Engineer: A tryptophan on a helix marks the site on our target, a GIY-YIG domain-containing protein from Hyphomicrobiales. The binder is an antibody Fv.

The target sequence is: MSRNAQRALRDSYKQTPRKAGIYAIRCPGLNAAWIGTSKDLEKAQNRHWFTLKMGTHHLPALQTAWKNEGETAFEYEILETLDDDLSPLARENALKEKLAAWQVKLNAQIL

The starting design is: VH: EVQLVESGGGLVQPGGSLRLSCAASGFTSSLSSSSWVRQAPGKGLEWVATIRYSNGRTYYLDSVKGRFTISRDSSKNTLYLQMNSLRAEDTAVYYCAPSFRFQYAYWGQGTLVTVSS VL: DIQMTQSPSSLSASVGDRVTITCKASQNINYYLAWYQQKPGKAPKTLIYLADSLSTGVPSRFSGSGSGTDFTLTISSLQPEDFATYFCLQHNNYPYTFGQGTKVEIK

Here is the predicted structure of the unmutated complex.
């Protein structure tokens, strides 16, 4: 495989950039929502689902709801993504401000 | 620019089958799900089915469960609705509607399905 | 299932009028309600999501309010392009359900 072919293969794996933003974990049957921020929204879902399945999630209310309602009762929603061109400080400030706004909007608990 | 084009509608007899397609262009990866919504002539809107992108789970209106199958080909940005055992009451314009932030942000033009002898 | 009841089913109004449409849910849906506009022969268009958030490109004369079971769409000053049918939709839980619609006609 040529160096150009190897570079093209690596670049295809990088076609989907990581997205920072605000997300929600909802349990509609309880009318409950938990929200958080992440620099990588896909990894946030995976980490939460893994810890909830293992029974080791750090939020007792969410872990108890998971145990009582079961995995199929929970949904993951991306609420908002940030542009990639923000400075690290601007991104951190935007995440904080947007999280606070979504918390009020959804009457949600913070993850 | 996001564009959604439904196709596959037509006239079919009761008991027949159709497969609807919804081709998307300009589609963003931030969408959380896609749905089919139908509207019988002169009637209101009715949700039919949803597929969620995060886990692939599907949900259906009770009257179509077991007869309709929603699916998605992410490599082609295409949503499908396989409709089997069609009934007269399934006659409607069918819209595809991707979801973002708890809204159907984009709607296709609709494709008409007519189920009649 | 969650039933959504809109009022009124139809109304007649003049350009410039303030128009109010209500939507009542049969059970608590918190803020998970959206409003859509549909003109004859056209696909629906999103106006409001999460009860009171204006969708991109929607004029500011549209506003939404409410939470729980009682929701309102308001058009502060009706324009000629606002004559349409309006639907609410709950996104709280499956099956998702629409209200029956409200037709707004020119007087």
């Amino acid at each position: 495989m040529s160096r150009n072919a190897q570079r093209a293969l690596r670049d295809s794996y990088k076609q989907t950039p990581r997205k920072a933003g605000i997300y929600a974990i909802r349990c509609p049957g309880l009318n409950a929502a938990w929200i958080g921020t992440s620099k990588d929204l896909e990894k946030a879902q995976n980490r939460h689902w893994f810890t909830l399945k293992m029974g080791t999630h750090h939020l007792p209310a969410l872990q108890t709801a998971w145990k009582n309602e079961g995995e199929t009762a929970f949904e993951y929603e991306i609420l908002e993504t940030l542009d990639d061109d923000l400075s690290p400080l601007a991104r951190e400030n935007a995440l904080k401000e947007k999280l606070a706004a979504w918390q009020v909007k959804l009457n949600a608990q913070i993850l | 620019e996001v564009q959604l084009v439904e196709s596959g509608g037509g006239l079919v007899q009761p008991g027949g089958s159709l497969r609807l397609s919804c081709a998307a262009s300009g589609f963003t990866s931030s969408l959380s799900s896609s749905s089919w919504v139908r509207q019988a002539p002169g009637k209101g809107l009715e949700w039919v089915a949803t597929i969620r992108y995060s886990n692939g789970r599907t949900y259906y209106l009770d009257s179509v469960k077991g007869r309709f199958t929603i699916s998605r080909d992410s490599s082609k940005n295409t949503l499908y609705l396989q409709m089997n055992s069609l009934r007269a009451e399934d006659t409607a314009v069918y819209y595809c509607a991707p979801s973002f932030r708890f809204q159907y942000a984009y709607w296709g033009q609709g494709t008409l399905v007519t189920v009649s002898s | 299932d969650i039933q959504m009841t809109q009022s009124p089913s139809s109304l007649s109004a003049s350009v410039g009028d303030r128009v109010t449409i209500t939507c009542k849910a049969s059970q608590n849906i918190n803020y998970y309600l959206a409003w859509y506009q549909q003109k004859p022969g056209k696909a629906p268009k999103t106006l409001i999501y999460l009860a009171d958030s204006l969708s991109t490109g929607v004029p500011s004369r549209f506003s939404g309010s409410g939470s729980g079971t009682d929701f309102t769409l308001t058009i502060s000053s009706l324009q000629p392009e606002d004559f349409a049918t309006y639907f609410c939709l709950q996104h709280n839980n499956y099956p998702y359900t629409f209200g029956q619609g409200t037709k707004v006609e020119i007087k």

Analyst: Every structure and outcome here reflects a computed picture of the interface, and none is measured. H: and L: mark the binder's heavy and light chains, each numbered sequentially, and unprefixed residues are the target's. That tryptophan, Trp102, lies against H:Arg101 and L:Leu50. The heavy chain also meets the strand around Glu77, while the light chain reaches Arg26 and Lys105.

Engineer: Call the best design so far the parent. What does H:F102I do?

Analyst: It is inferior by the score. In CDR-H3, H:Phe102 rests against Arg26, Glu77 and Leu79. Isoleucine yields no reliable pose, so I can only infer that a flat ring suits this surface better than a branched chain.

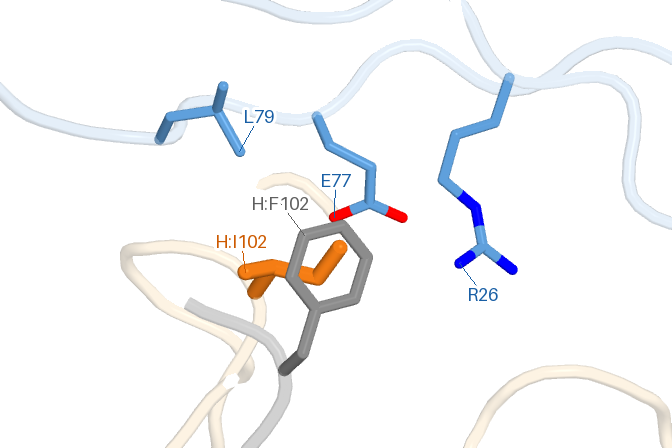
H:F102I beside Arg26, Glu77 and Leu79, with the old side chain gray, the new one orange and target residues blue. The close-ups each come from a single predicted structure, whose polar contacts are dashed; only those that persist from model to model count as bonds in the text.

Engineer: And H:S54F, in CDR-H2?

Analyst: The modelled interaction gets stronger, and this variant becomes the parent. Serine only grazes Gln45 and Tyr76, whereas phenylalanine lies against both and Trp49, probably covering unused surface. H:Ser30 also gains contact with Ile78, and H:Ser32 packs against Glu77 and hydrogen-bonds to the Ile78 backbone.

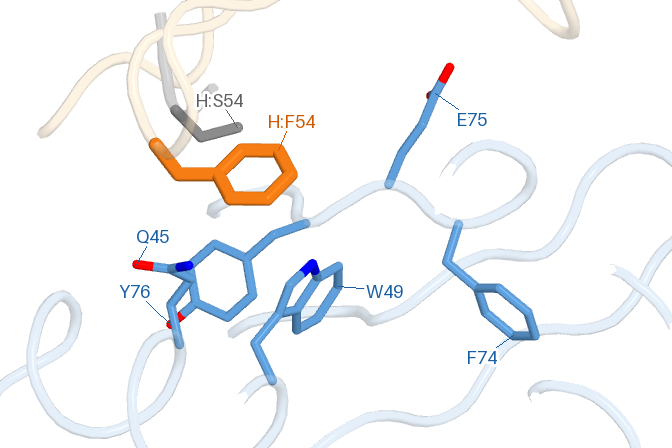
H:S54F with Gln45, Trp49 and Tyr76.

Engineer: What about L:Y32R, in CDR-L1?

Analyst: That variant is far inferior by the score. The tyrosine leans on Arg26, and with arginine the binder cannot be placed confidently. Losing the ring and pairing two positive charges may both hurt.

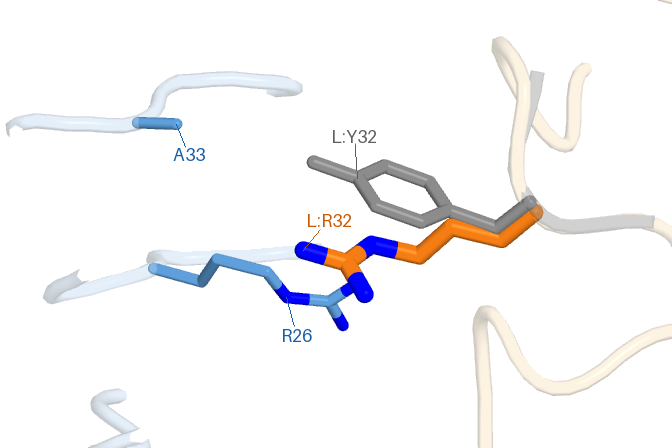
L:Y32R laid onto the parent's pose, near Arg26 and Ala33.

Engineer: How does H:R101H fare in CDR-H3?

Analyst: The modelled interaction weakens. Histidine keeps arginine's hydrogen bond to the Leu79 backbone and its packing against Leu79 and Glu80, but drops the Glu80 salt bridge. H:Ser30 and H:Ser32 also lose packing on the strand, so the ring may sit awkwardly here.

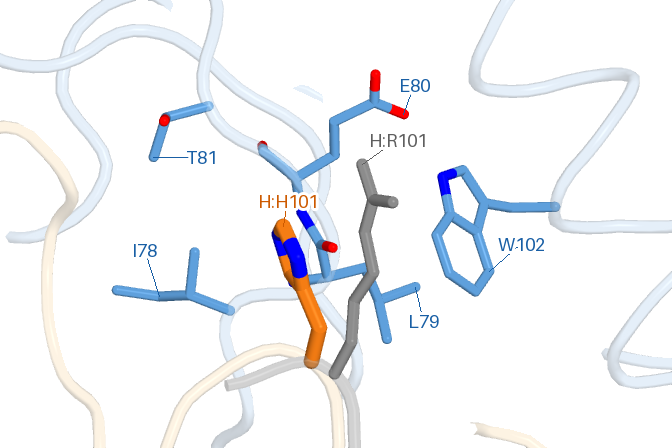
H:R101H with Leu79, Glu80 and Trp102.

Engineer: What happens with H:S32Y, in CDR-H1?

Analyst: By the score, it is much inferior. The serine hydrogen-bonds to Glu77 and the Ile78 backbone. Tyrosine gives no dependable pose, plausibly because there is too little room so near the strand.

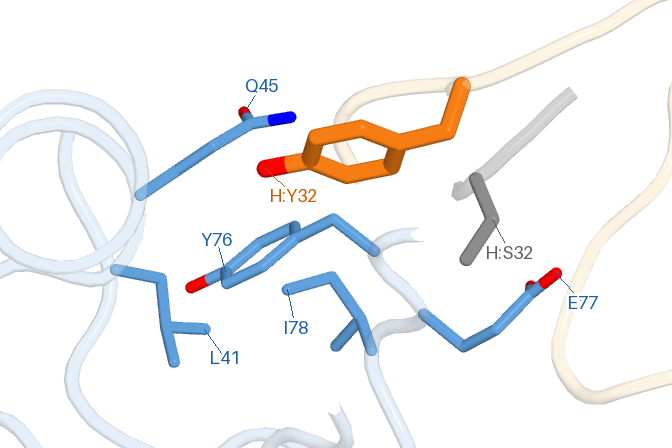
H:S32Y with Tyr76, Glu77 and Ile78.

Engineer: And L:S53Q, in CDR-L2?

Analyst: The modelled interaction gets weaker. Serine's hydrogen bond to Lys105 gives way to simple packing. Elsewhere, L:Asn30 loses its bond to Asn31, while the L:His91 backbone gains one to Arg26. The longer side chain may disturb how the neighbouring loops sit.

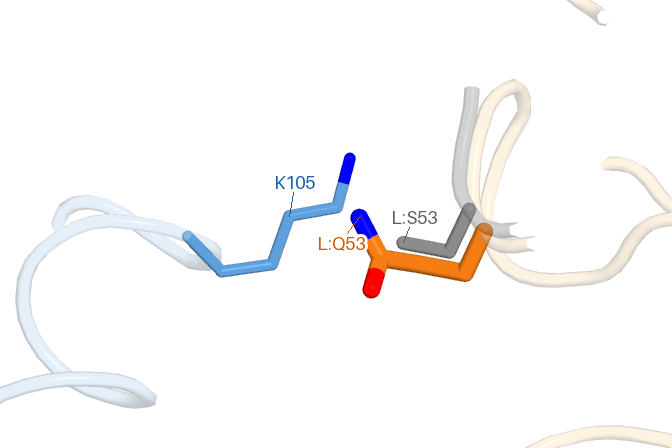
L:S53Q beside Lys105.

Engineer: What does H:F102L give?

Analyst: It is inferior by the score. Leucine still touches Glu77 and Leu79 but no longer Arg26, which gains a hydrogen bond from L:Tyr32. H:Ser30 and L:Asn93 lose packing too. Together with the isoleucine result, this suggests that hydrophobicity alone cannot replace an aromatic face against Arg26.

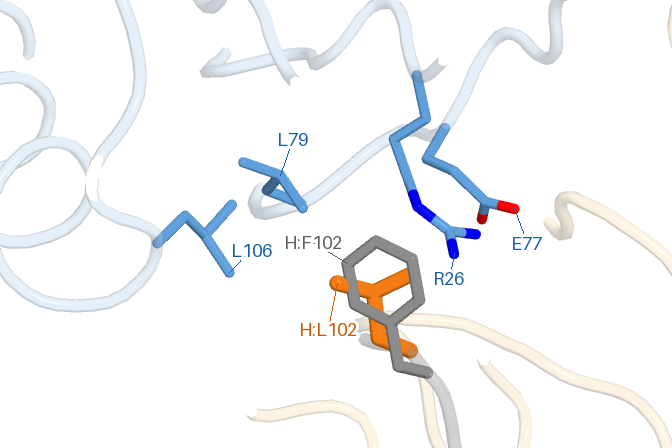
H:F102L with Arg26, Glu77 and Leu79.

Engineer: How about H:R101S?

Analyst: The modelled interaction gets much stronger, making this the parent. Serine gives up the Glu80 salt bridge, keeps the bond to the Leu79 backbone and adds a backbone-to-backbone hydrogen bond with Ile78. The H:Ser30 backbone also bonds to Thr81, though L:Asn93 leaves Pro28. A small side chain probably lets the loop settle against the strand, outweighing the lost charge pair.

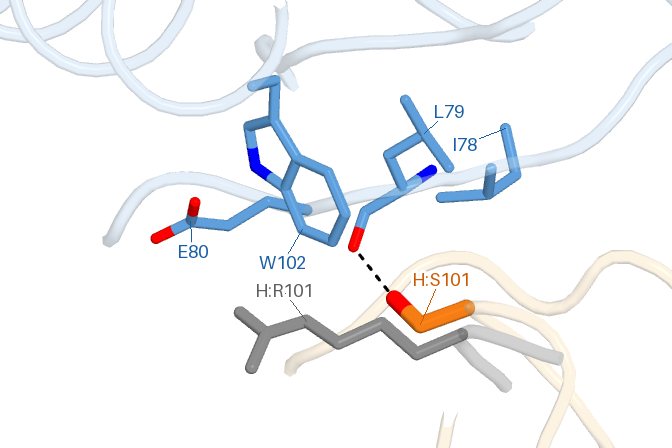
H:R101S with Ile78, Leu79 and Glu80.

Engineer: And L:Y32D?

Analyst: It is far inferior by the score. Aspartate forms a salt bridge with Arg26, but the ring's packing goes, as do hydrogen bonds from the L:Asn92 backbone to Arg26 and from L:Asn30 to Asn31. Since both charges fare badly here, the ring is likely what counts.

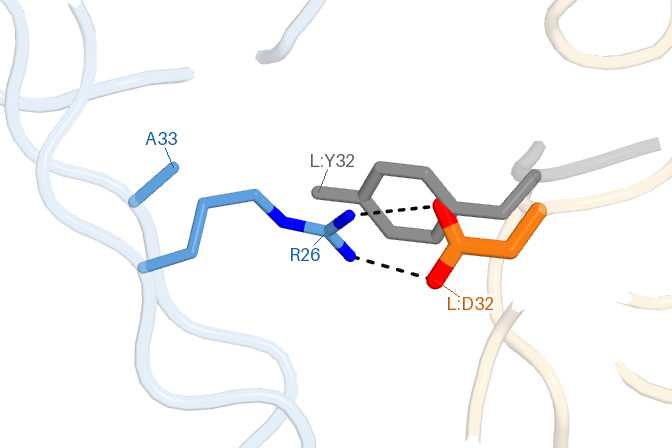
L:Y32D with Arg26 and Ala33.

Engineer: What does L:N30E do in that same loop?

Analyst: The score is essentially level, so the parent stays. Asparagine hydrogen-bonds to Asn31, while glutamate merely rests against it, suggesting that this bond contributes little alone.

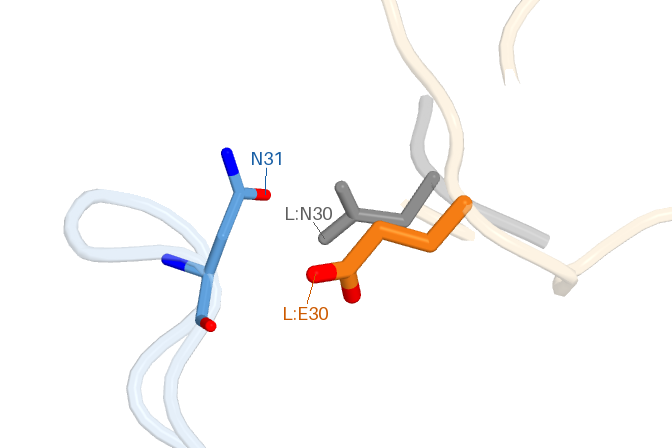
L:N30E beside Asn31.

Engineer: What about H:F54R?

Analyst: The modelled interaction becomes far weaker. In this parent, phenylalanine contacts Glu42, Gln45, Tyr76 and Ile78. Arginine retains only Gln45, adding a hydrogen bond there. The pose shifts, and H:Ser30 and H:Ser32 lose strand contacts, so the ring appears to help seat the heavy chain.

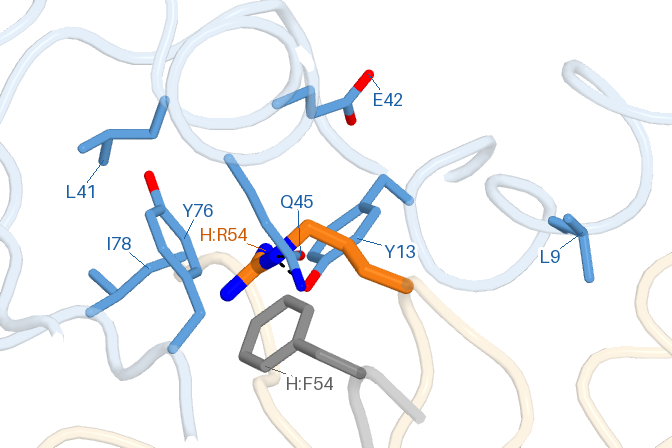
H:F54R with Glu42, Gln45, Tyr76 and Ile78.

Engineer: And L:Y94G, in CDR-L3?

Analyst: This variant is inferior by the score. Tyrosine just brushes Glu75, and glycine makes no lasting contact. The contacts don't explain the drop, though glycine might loosen the loop.

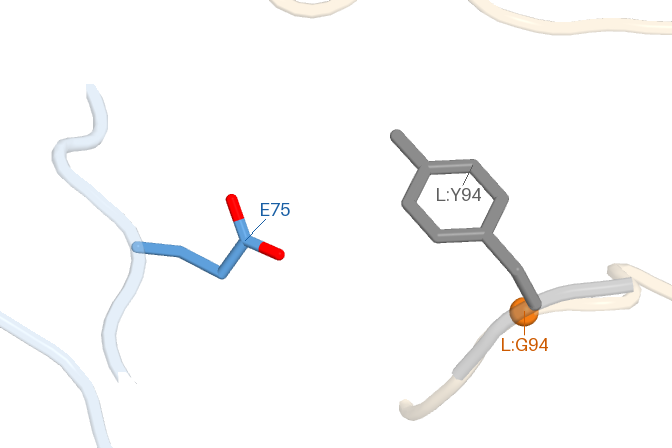
L:Y94G near Glu75.

Engineer: How does L:Y31I fare in CDR-L1?

Analyst: It is superior by the score and becomes the parent. Tyrosine touches Leu106 and hydrogen-bonds to its backbone, whereas isoleucine packs against Lys105. A compact hydrophobic group may fit better along that lysine's hydrocarbon stem.

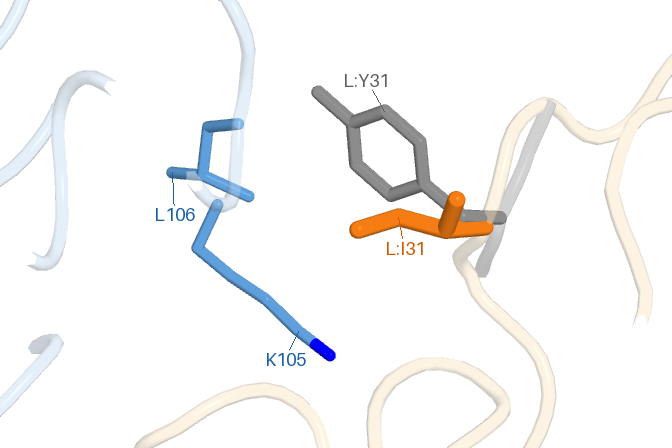
L:Y31I with Lys105 and Leu106.

Engineer: What happens with L:S53V?

Analyst: The modelled interaction is about unchanged, and the parent keeps serine. Valine loses the hydrogen bond and scarcely reaches Lys105, and L:Leu50 stops packing against that lysine. The bond thus seems dispensable, and glutamine's trouble more likely comes from its length.

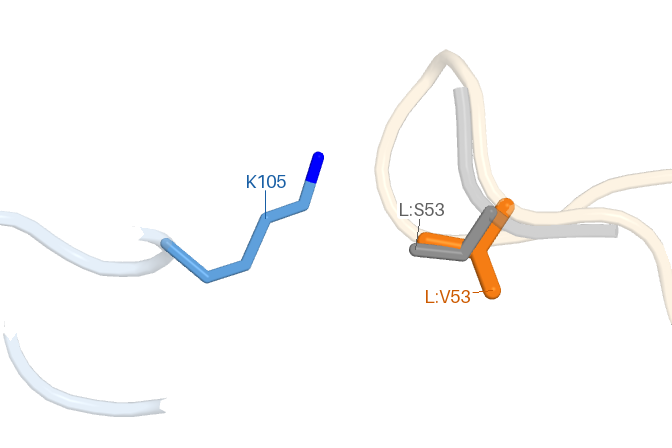
L:S53V beside Lys105.

Engineer: And H:S101D?

Analyst: It is far inferior by the score. Aspartate touches Glu77 and Ile78 and bonds to the Ile78 backbone, but serine's backbone pairing and its bond to Leu79 disappear. H:Ser30 loses Ile78 and Thr81, and H:Ser32 its bond to Glu77. A negative charge near Glu77 and Glu80 is probably unwelcome.

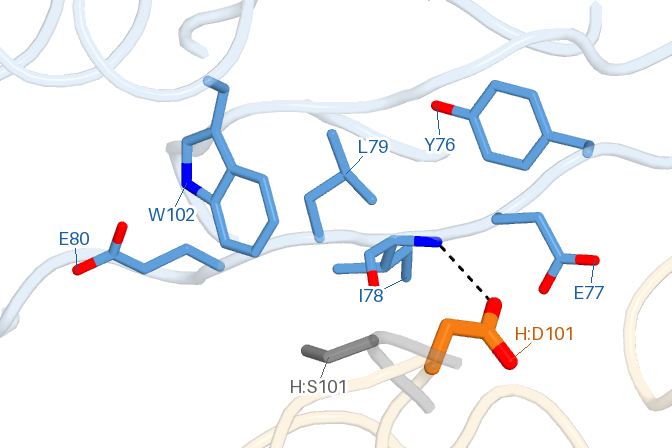
H:S101D with Glu77, Ile78, Leu79 and Glu80.

Engineer: What does L:D52I do in CDR-L2?

Analyst: It weakens the modelled interaction. Aspartate forms a salt bridge with Lys105, while isoleucine finds no steady partner. L:Ile31 also moves from Lys105 to Leu106, and the L:Leu50 backbone loses its bond to the lysine. A polar partner may hold Lys105 in place for these neighbours.

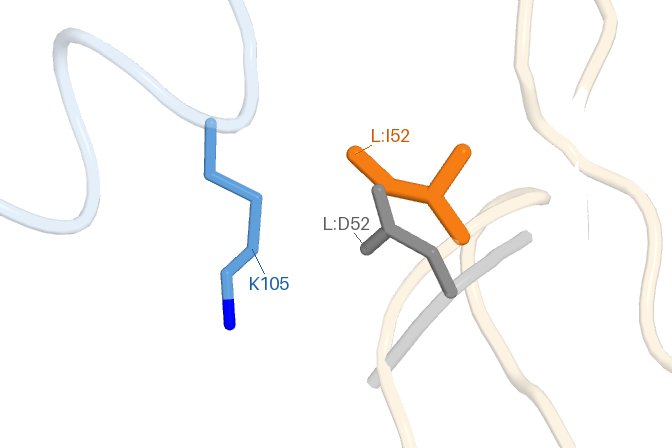
L:D52I beside Lys105.

Engineer: And L:D52N?

Analyst: By the score it roughly ties with the parent, which stays. Asparagine replaces the salt bridge with a hydrogen bond to Lys105, so a neutral polar contact appears sufficient.

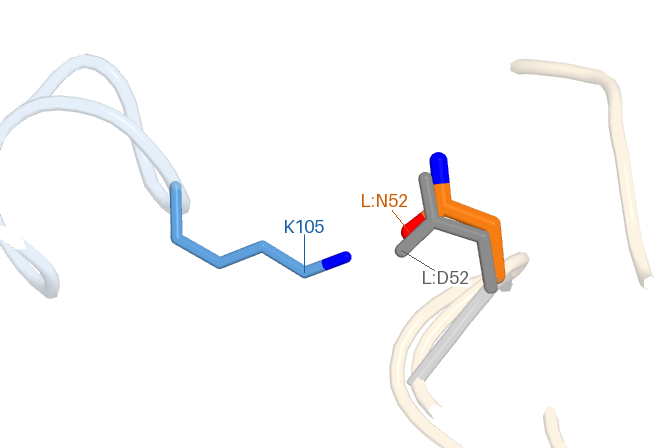
L:D52N beside Lys105.

Engineer: Which design comes out best overall?

Analyst: The one carrying H:S54F + H:R101S + L:Y31I. It is far superior to the start by the score, with a confidently predicted interface.

Its sequence is: VH: EVQLVESGGGLVQPGGSLRLSCAASGFTSSLSSSSWVRQAPGKGLEWVATIRYFNGRTYYLDSVKGRFTISRDSSKNTLYLQMNSLRAEDTAVYYCAPSFSFQYAYWGQGTLVTVSS VL: DIQMTQSPSSLSASVGDRVTITCKASQNINIYLAWYQQKPGKAPKTLIYLADSLSTGVPSRFSGSGSGTDFTLTISSLQPEDFATYFCLQHNNYPYTFGQGTKVEIK

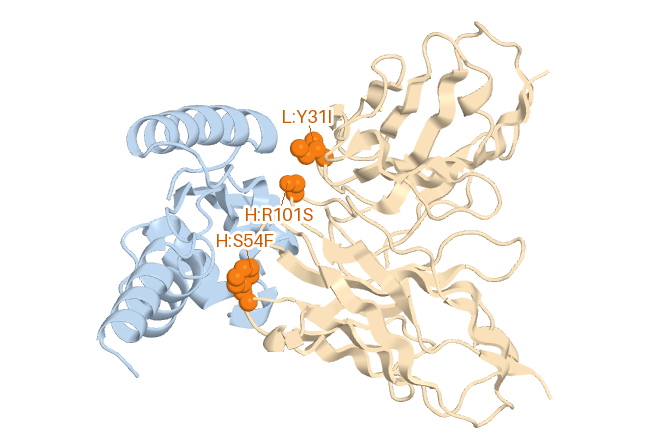
The whole final complex, with the target pale blue, the binder pale orange and side chains that differ from the start as orange spheres.

Engineer: So what does this target want from a binder?

Analyst: The predictions favor a close approach to the strand from Glu75 to Thr81, with small, neutral, polar side chains at H:Ser32 and H:Ser101 bonding to its backbone. H:Arg52 pairs with Glu75 and Glu77, though no variant tests it. They also favor aromatic rings: H:Phe54 against Tyr76 and Ile78, and H:Phe102 and L:Tyr32 against Arg26. At Lys105, they prefer compact packing from L:Ile31 and a polar partner, either L:Asp52 or asparagine in its place.

They disfavor bulk or charge in place of H:Ser101, a large ring at H:Ser32, a long side chain at L:Ser53, a hydrophobic one at L:Asp52 and glycine at L:Tyr94. They also argue against trading those three aromatic rings for aliphatic or charged side chains, even when a salt bridge is on offer.